Designing a nanobody against a DUF1795 protein

This site asks a binder to cover oily side chains while also satisfying nearby glutamates and glutamines, which are costly to bury without polar partners. The target is a DUF1795 domain-containing protein from Planctomycetia, and the binder is a nanobody with three binding loops, CDR1 to CDR3.

Target sequence: MSASYEKFGVRFLYPENWAVAEEQLNEWPRSVSVQSPTGAYWELQVYPSRMSPVRLTNEVLEAMRQIYTDIESKAVTEDLWSVTAKGYDLDFFCLDFLITCSVRCFRVGSRTCLLTCQAESREFESQQAVFAAITKSLLDNA

Starting nanobody: QVQLVESGGGLVQPGRSLRLSCAASGYIPIIGRMAWYRQAPGKQRELVASISLIGIALYADSVKGRFTISRDNGKNTVYLQMNSLKPEDTAVYYCNVNSPDYWGQGTQVTVSS

Co-folded model of the target and the binder:
């Protein structure tokens, strides 16, 4: 059904059959991700200070442009229940797959969260409700 | 769908340097950290260094000040510059991408006189 993750001041619920990967060094920033059996990814990076969401997401976009020269981007401002997030919706080809990636950055207390959801585009659409549920569970406990 | 190929390992004398490279091909998550792990005979695999998409590097205490991780996003390549090598650095070094977790085949580094 669902499993829970709770470490370094972060708590969220995720589908029980999704795999967890997390940063193993005891330093900041911290990262944790969950991956579906079908290749959908939800990843959270937590920075220990308040950072500019626009600046941080722009650094991500520029890094992505170095890797994926065919990338299409759309700037987004989105209200996520208790926070306003800024970021990008990205589409690009990797091998023969069209990939959709959602990048969002928002502040929670004294910290800054960088949230990335990614999958092959049709899988992304089918998993949007699951991504939203995980994100809501994160924010409900923030 | 992801291949990670390490290179640059070898036999060197203490105090010398080596530079490891790991080229990634195929699908790599845009947010994945790239990392180097190592495993010495009879020991568990340990994280040596990791580097984020935007260049934030983290190091194990045992290598701080001697090793430098870097990445070239345009080439999908991560590097480990290993200076002032010691016999205790002898291990198989593995390239890793986190999220999803992919591993290279490893490259042997041997530090011995």
């Amino acid at each position: 059904m669902s499993a829970s993750y709770e470490k370094f001041g972060v708590r969220f619920l995720y589908p029980e059959n999704w795999a967890v990967a997390e940063e193993q060094l005891n330093e900041w920033p911290r990262s944790v991700s969950v991956q579906s059996p079908t290749g959908a990814y939800w990843e959270l990076q937590v920075y220990p200070s308040r950072m500019s969401p626009v600046r941080l997401t722009n650094e991500v976009l520029e890094a992505m442009r170095q890797i994926y020269t065919d990338i299409e981007s759309k700037a987004v401002t989105e209200d996520l229940w208790s926070v306003t997030a800024k970021g990008y919706d990205l589409d690009f080809f990797c091998l023969d797959f069209l990939i959709t990636c959602s990048v969002r950055c928002f502040r929670v207390g004294s910290r800054t969260c960088l949230l990335t959801c990614q999958a092959e585009s049709r899988e992304f659409e089918s998993q949007q409700a699951v991504f939203a549920a995980i994100t809501k569970s994160l924010l409900d406990n923030a | 769908q992801v291949q990670l190929v390490e290179s640059g390992g070898g036999l060197v004398q203490p105090g010398r340097s080596l530079r490891l490279s790991c080229a990634a091909s195929g699908y790599i998550p845009i947010i994945g950290r790239m990392a180097w792990y190592r495993q010495a005979p009879g020991k568990q695999r340990e994280l040596v260094a990791s580097i984020s998409l935007i260049g934030i590097a983290l190091y194990a205490d045992s290598v701080k000040g001697r090793f430098t991780i870097s990445r070239d996003n345009g080439k999908n390549t991560v590097y480990l510059q290993m200076n002032s090598l010691k016999p205790e650095d002898t291990a198989v070094y593995y390239c890793n991408v986190n999220s999803p977790d992919y591993w290279g085949q490893g490259t042997q580094v041997t530090v011995s006189s």

All structures and outcomes here come from computer prediction, and none is measured. Residues are numbered sequentially along each chain, not by an antibody scheme. Every change is made to the working design, the best nanobody so far, and is dropped unless it improves on it.

1. What does L53Y+I54L+L58F+Y59D do in CDR2? Binder L53 and I54 lie against target helix residues E59, V60, A63 and M64, while L58 and, faintly, Y59 meet target L25 and E27. The design ranks far worse. No reliable placement emerges; crowding at the helix is one possible cause.

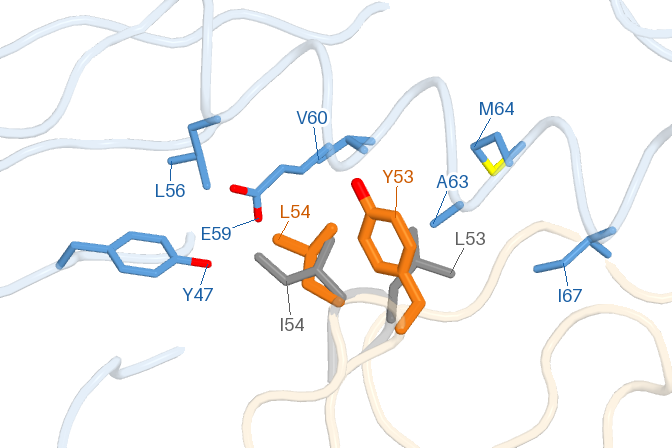
L53Y+I54L is overlaid on the earlier pose near target E59, V60, A63 and M64, with old side chains gray, new ones orange and target residues blue. Only one of the repeated predictions is pictured each time, with dashes for its possible hydrogen bonds; the description keeps to bonds found in a majority of the models.

2. How does G26A+S99D fare? G26 in CDR1 grazes target C94 and L95, and S99 in CDR3 hydrogen-bonds to target S33. The calculation strongly disfavors the pair and cannot settle on a complex. Aspartate may be repelled by nearby target E43.

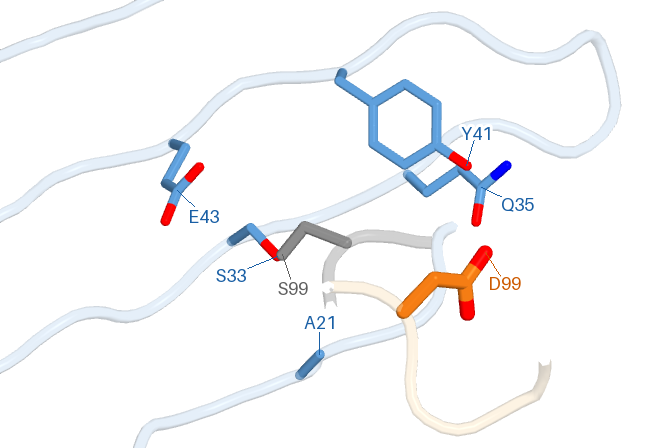
S99D is overlaid on the earlier pose beside target S33, Y41 and E43.

3. What happens with P29N, at a CDR1 proline that only brushes target Q118? It scores below the working design. The asparagine meets target F97 and the binder shifts, with R33 gaining a salt bridge to target E43 but L53 leaving target A63 and M64. The lost helix packing may outweigh the gains.

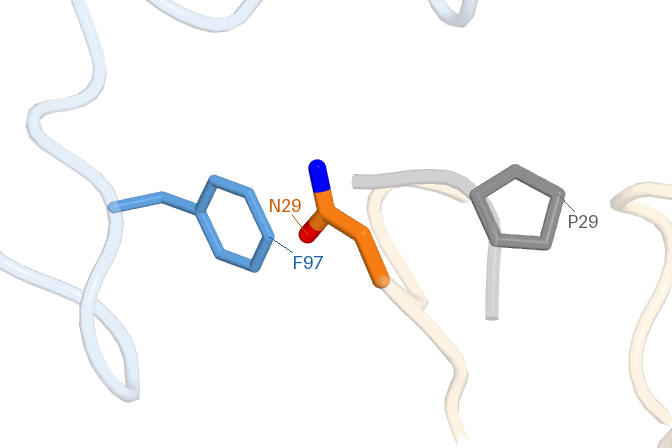
P29N appears beside target F97, with the old binder overlaid on the new pose.

4. What follows from I31S, where the CDR1 isoleucine rests on target E43 and T116? The modelled interaction gets stronger, and I31S is kept. Serine packs against target Y41 and hydrogen-bonds to it, so a small hydroxyl side chain plausibly suits this polar patch in the loop's present form.

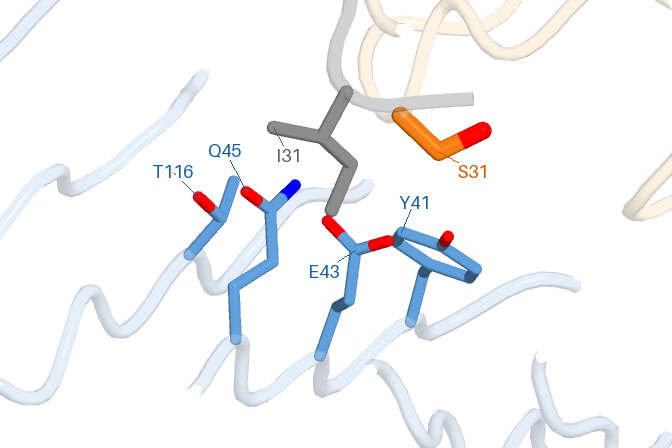
I31S is shown with target Y41, E43, Q45 and T116.

5. Where does G26E+L58F rank? G26 skims target L95, and L58 lies along target E23, L25 and E27. It ranks worse. Glutamate packs against target L95 and phenylalanine against target Q24 and E27, but framework L47 loses target L25 and binder S50 loses its hydrogen bond to target E23. The ring may displace its neighbors.

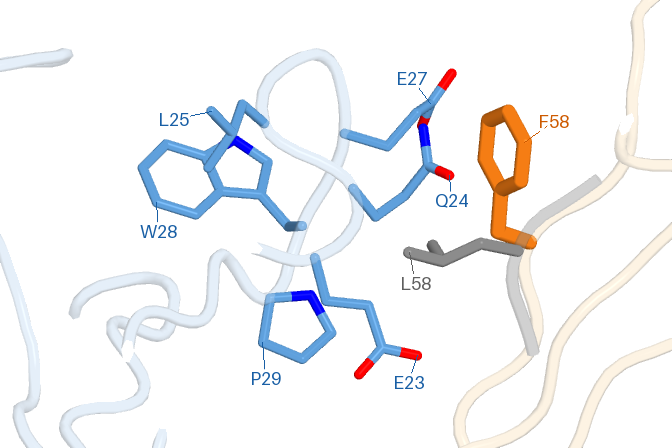
L58F is shown along target residues E23 to L25 and E27 to P29.

6. What about G26S+R33G+S99A? G26 grazes target L95, R33 in CDR1 forms a salt bridge with target E23, and S99 now rests on target Y41. This scores far below the working design. Positions 26 and 99 keep their contacts, but G33 holds nothing and the binder moves, making the missing salt bridge the likeliest cause.

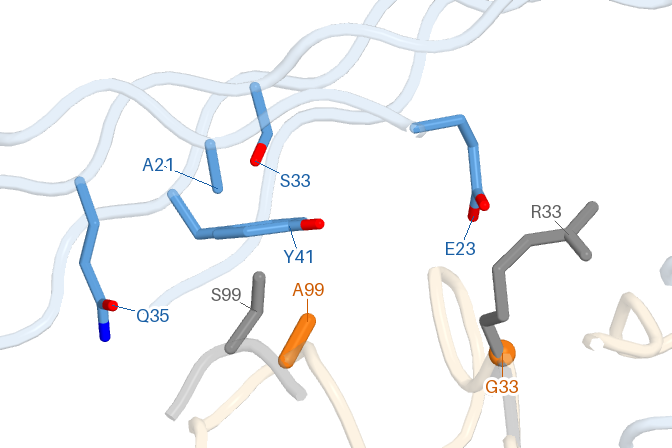
R33G+S99A is shown with target E23, S33 and Y41.

7. How does the interface respond to Y27F+I30P+L53I+I54K? In CDR1, Y27 meets target C94 and I30 nestles among target Y41, M64, C101, T116 and Q118; L53 and I54 cover the target helix. The design is heavily disfavored, and its binding position is uncertain. Proline may distort the loop, and lysine may fit poorly against nonpolar target V60.

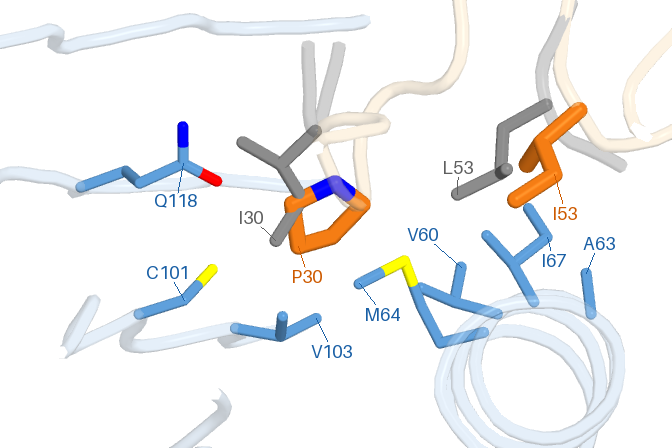
I30P+L53I is shown with target A63, M64, C101 and Q118.

8. What does I28V do to a CDR1 residue whose backbone hydrogen-bonds to target Y68? The ranking is essentially unchanged, so I28 stays. Valine only brushes target Y68, C94 and Q118, suggesting that neither that bond nor the extra carbon is decisive here.

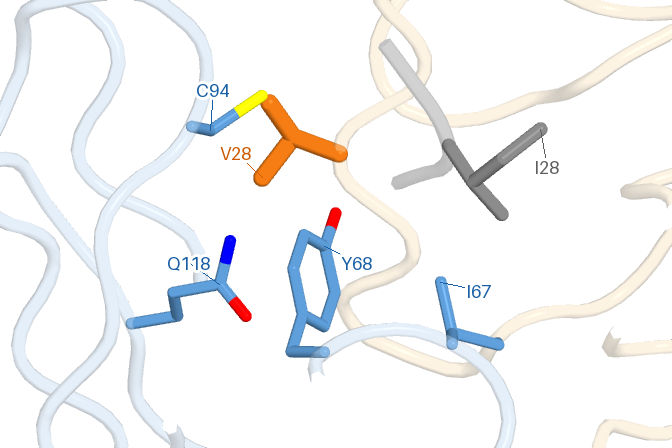
I28V is shown with target Y68, C94 and Q118.

9. How does G26A+R33K+I54V+L58F compare? G26 skims target L95, R33 pairs with target E23, I54 covers target E59 and V60, and L58 meets target E23, L25 and E27. The modelled interaction gets much weaker. Alanine packs against target L95, and lysine and valine keep the old partners, but the binder shifts, F58 retains only target E27, and L47 loses target L25. That last loss recurs with L58F, casting suspicion on the ring.

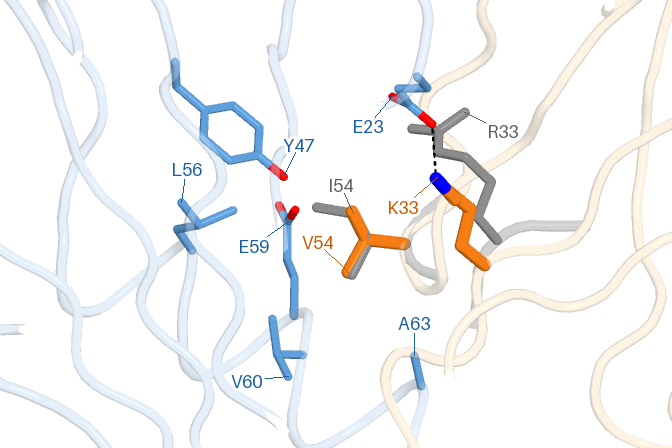
R33K+I54V is shown with target E23, E59 and V60.

10. What comes of G26D+R33K+L58P+Y59W? G26 grazes target L95, while R33, L58 and, lightly, Y59 engage the target loop bearing E23, L25 and E27. The design ranks far worse, with no dependable complex to inspect. Proline may deform the backbone facing that loop.

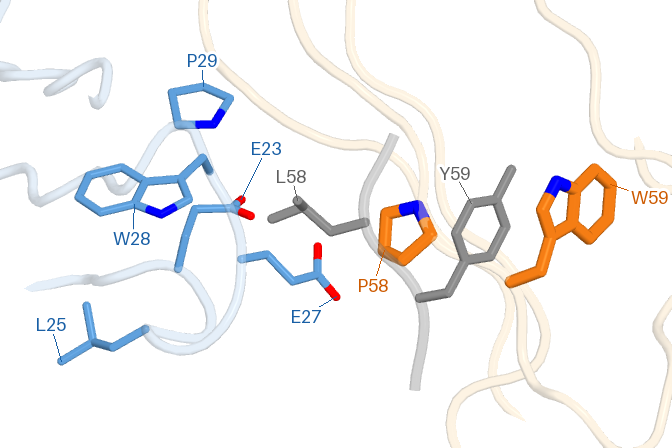
L58P+Y59W is shown with target E23, L25 and E27.

11. What is the effect of I30V+S50G? I30 sits in the pocket around target M64, and S50 in CDR2 hydrogen-bonds to target E23. The calculation disfavors it. Valine keeps most pocket contacts and gains a backbone hydrogen bond to target Q118, but loses target Y41, while glycine gives up target E23. Either loss could matter.

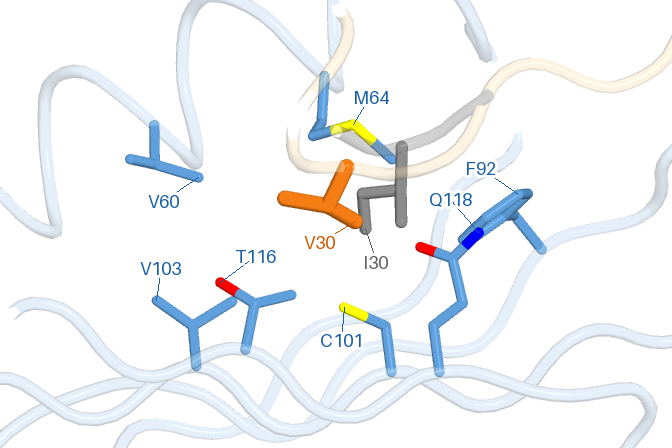
I30V is shown with target M64, C101, T116 and Q118.

12. How does S52T+S99F fare, given that S52 in CDR2 has no lasting contact and S99 leans on target Y41? It scores above the working design and replaces it. Threonine remains unengaged, whereas phenylalanine spreads over target S33, Q35 and Y41. Covering this strand surface probably helps, as may the easing of a repulsion between framework D61 and target E27.

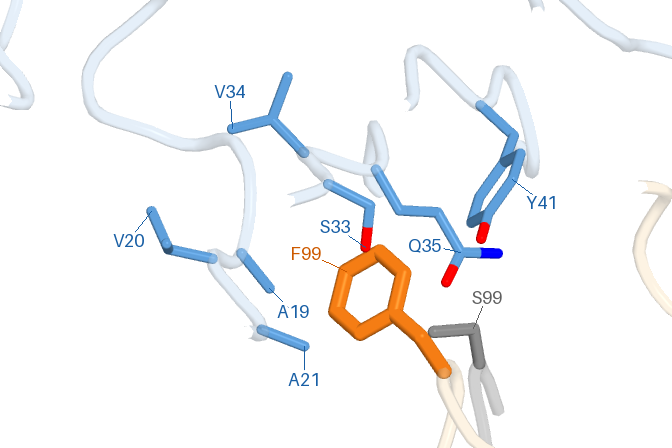
S99F is shown with target A21, S33, Q35 and Y41.

13. What happens with I30L+G32T+L58N+P100Q? I30 occupies the target M64 pocket, G32 in CDR1 lacks a steady partner, L58 meets target E23, L25 and E27, and P100 in CDR3 brushes target Q35. The calculation favors the set, and all four carry forward. Leucine keeps target M64, T116 and Q118, asparagine keeps target L25 and E27, and T32 and Q100 touch little. The benefit may be indirect: R33 gains target S31, N98 gains target Y41, and F99 trades target Y41 for E22.

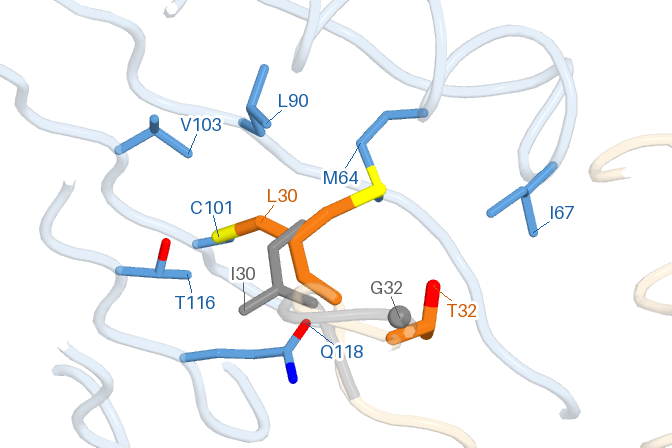
I30L+G32T is shown with target M64, T116 and Q118.

14. What does F99I do, now that the ring lies on target E22 and E23? The modelled interaction gets weaker. Isoleucine meets target Y41, which binder N98 loses, and I28 loses its bond to target Y68. A branched side chain apparently cannot replace the ring's reach and flat face.

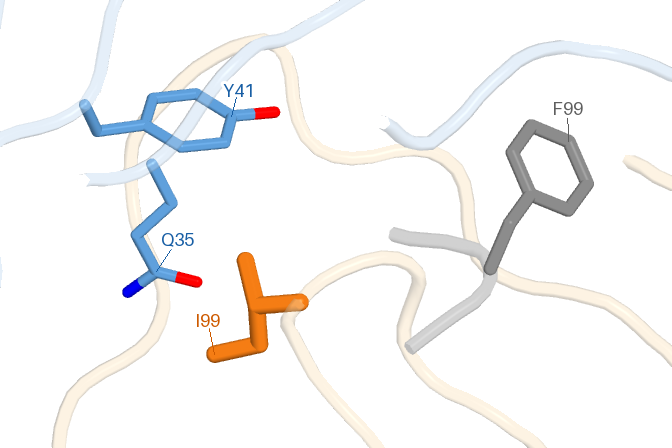
F99I appears beside target Q35 and Y41, with the old binder overlaid on the new pose.

15. Where does Y27W+S31D+N58Y land? Y27 contacts target C94 and I99, binder S31 now has no steady partner, and N58 meets target L25 and E27. It scores far below the working design. Tyrosine makes broad contact with the target loop, but tryptophan only skims the surface, I28 loses target Y68 and L30 leaves target M64. Disruption of CDR1 probably outweighs the added packing.

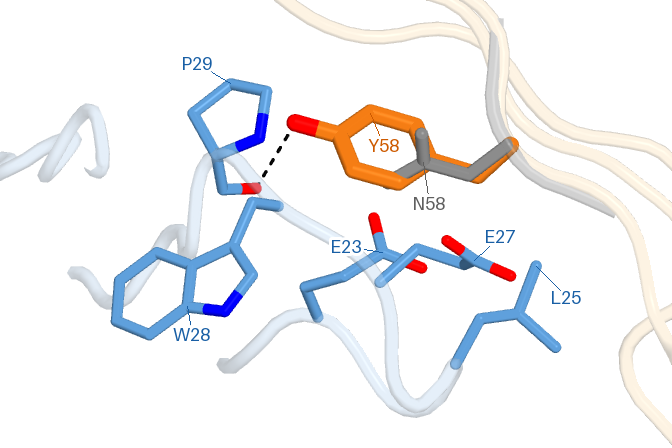
N58Y is shown with target E23, L25, E27, W28 and P29.

16. What about T52V+Y59D+N98S+F99Q? T52 now touches target P29, the Y59 backbone hydrogen-bonds to target E27, N98 rests on target Y41, and F99 covers target E22 and E23. The design ranks far worse. V52 and S98 make only glancing contact, Q99 turns to target A21 and S33, and D59 sits near target E27. Charge repulsion and lost packing may both contribute.

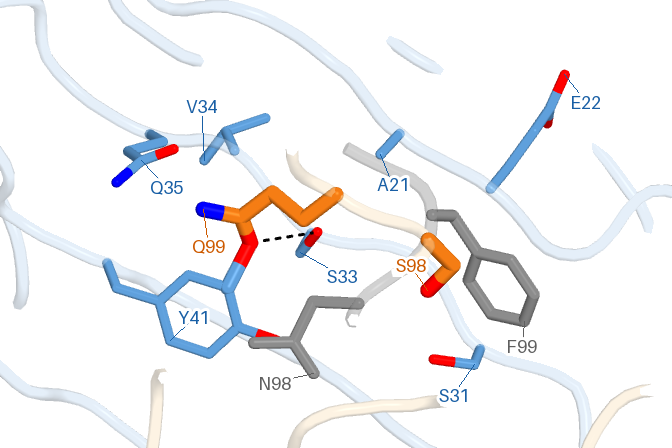
N98S+F99Q is shown with target A21, E22, S33 and Y41.

17. How does P29G+S31I+N58K compare? Binder P29 grazes target Q118, binder S31 is unengaged, and N58 lies on target L25 and E27. It ranks better, and all three are kept. Lysine adds a salt bridge to target E23 and a hydrogen bond to the target P29 backbone, a plausible fit for this acidic loop. G29 takes over the bond to target Y68 from I28, which reaches target F97, while Y27 loses its packing. The restored I31 has no steady contact, so its role is unexplained.

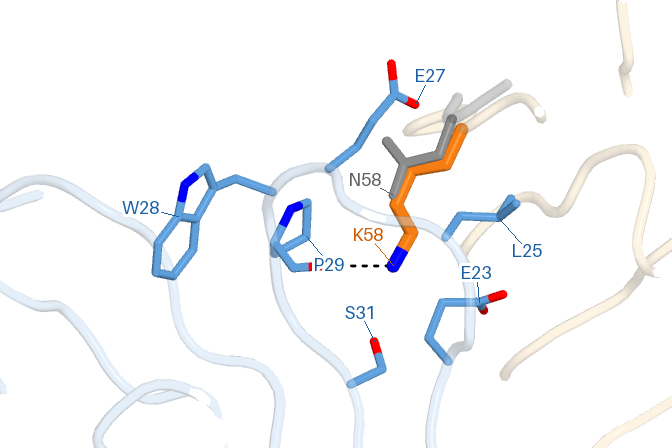
N58K is shown with target E23, L25, E27 and P29.

Design 17 is the best overall and ranks far better than the start, with a confidently predicted interface. It carries P29G+I30L+G32T+S52T+L58K+S99F+P100Q, position 31 having returned to isoleucine.

Final nanobody: QVQLVESGGGLVQPGRSLRLSCAASGYIGLITRMAWYRQAPGKQRELVASITLIGIAKYADSVKGRFTISRDNGKNTVYLQMNSLKPEDTAVYYCNVNFQDYWGQGTQVTVSS

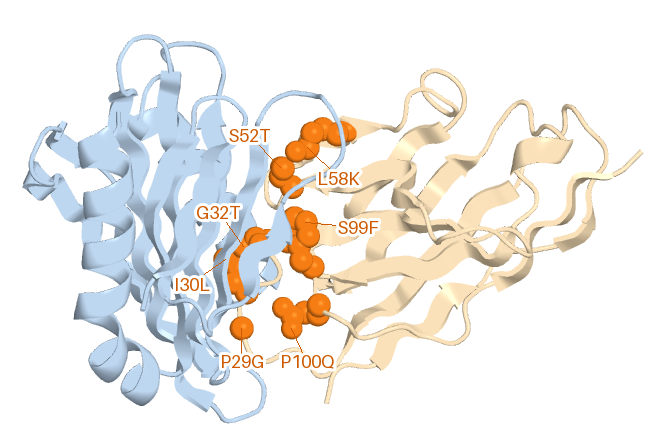
The final complex shows the target in pale blue and the binder in pale orange, with side chains that differ from the start as orange spheres.

The predictions favor a binder that meets the target's nonpolar patches with aliphatic side chains: L30 on target M64, L53 and I54 along the helix, and L47 and I56 by target L25 and P29. Facing the acidic loop, they favor positive charges and hydrogen-bond donors, with R33, S50 and K58 at target E23 and framework K64 at target E27. On the strand surface they prefer an aromatic ring at binder position 99, supported by hydrogen bonds from T32 to target E43 and Q100 to target Q35.

The calculation disfavors designs that remove the partners of target E23, put aspartate at binder position 31, 59 or 99, place an aromatic ring at 58, or introduce proline at 30 or 58. These changes are tested only in combinations, so each individual warning remains an inference.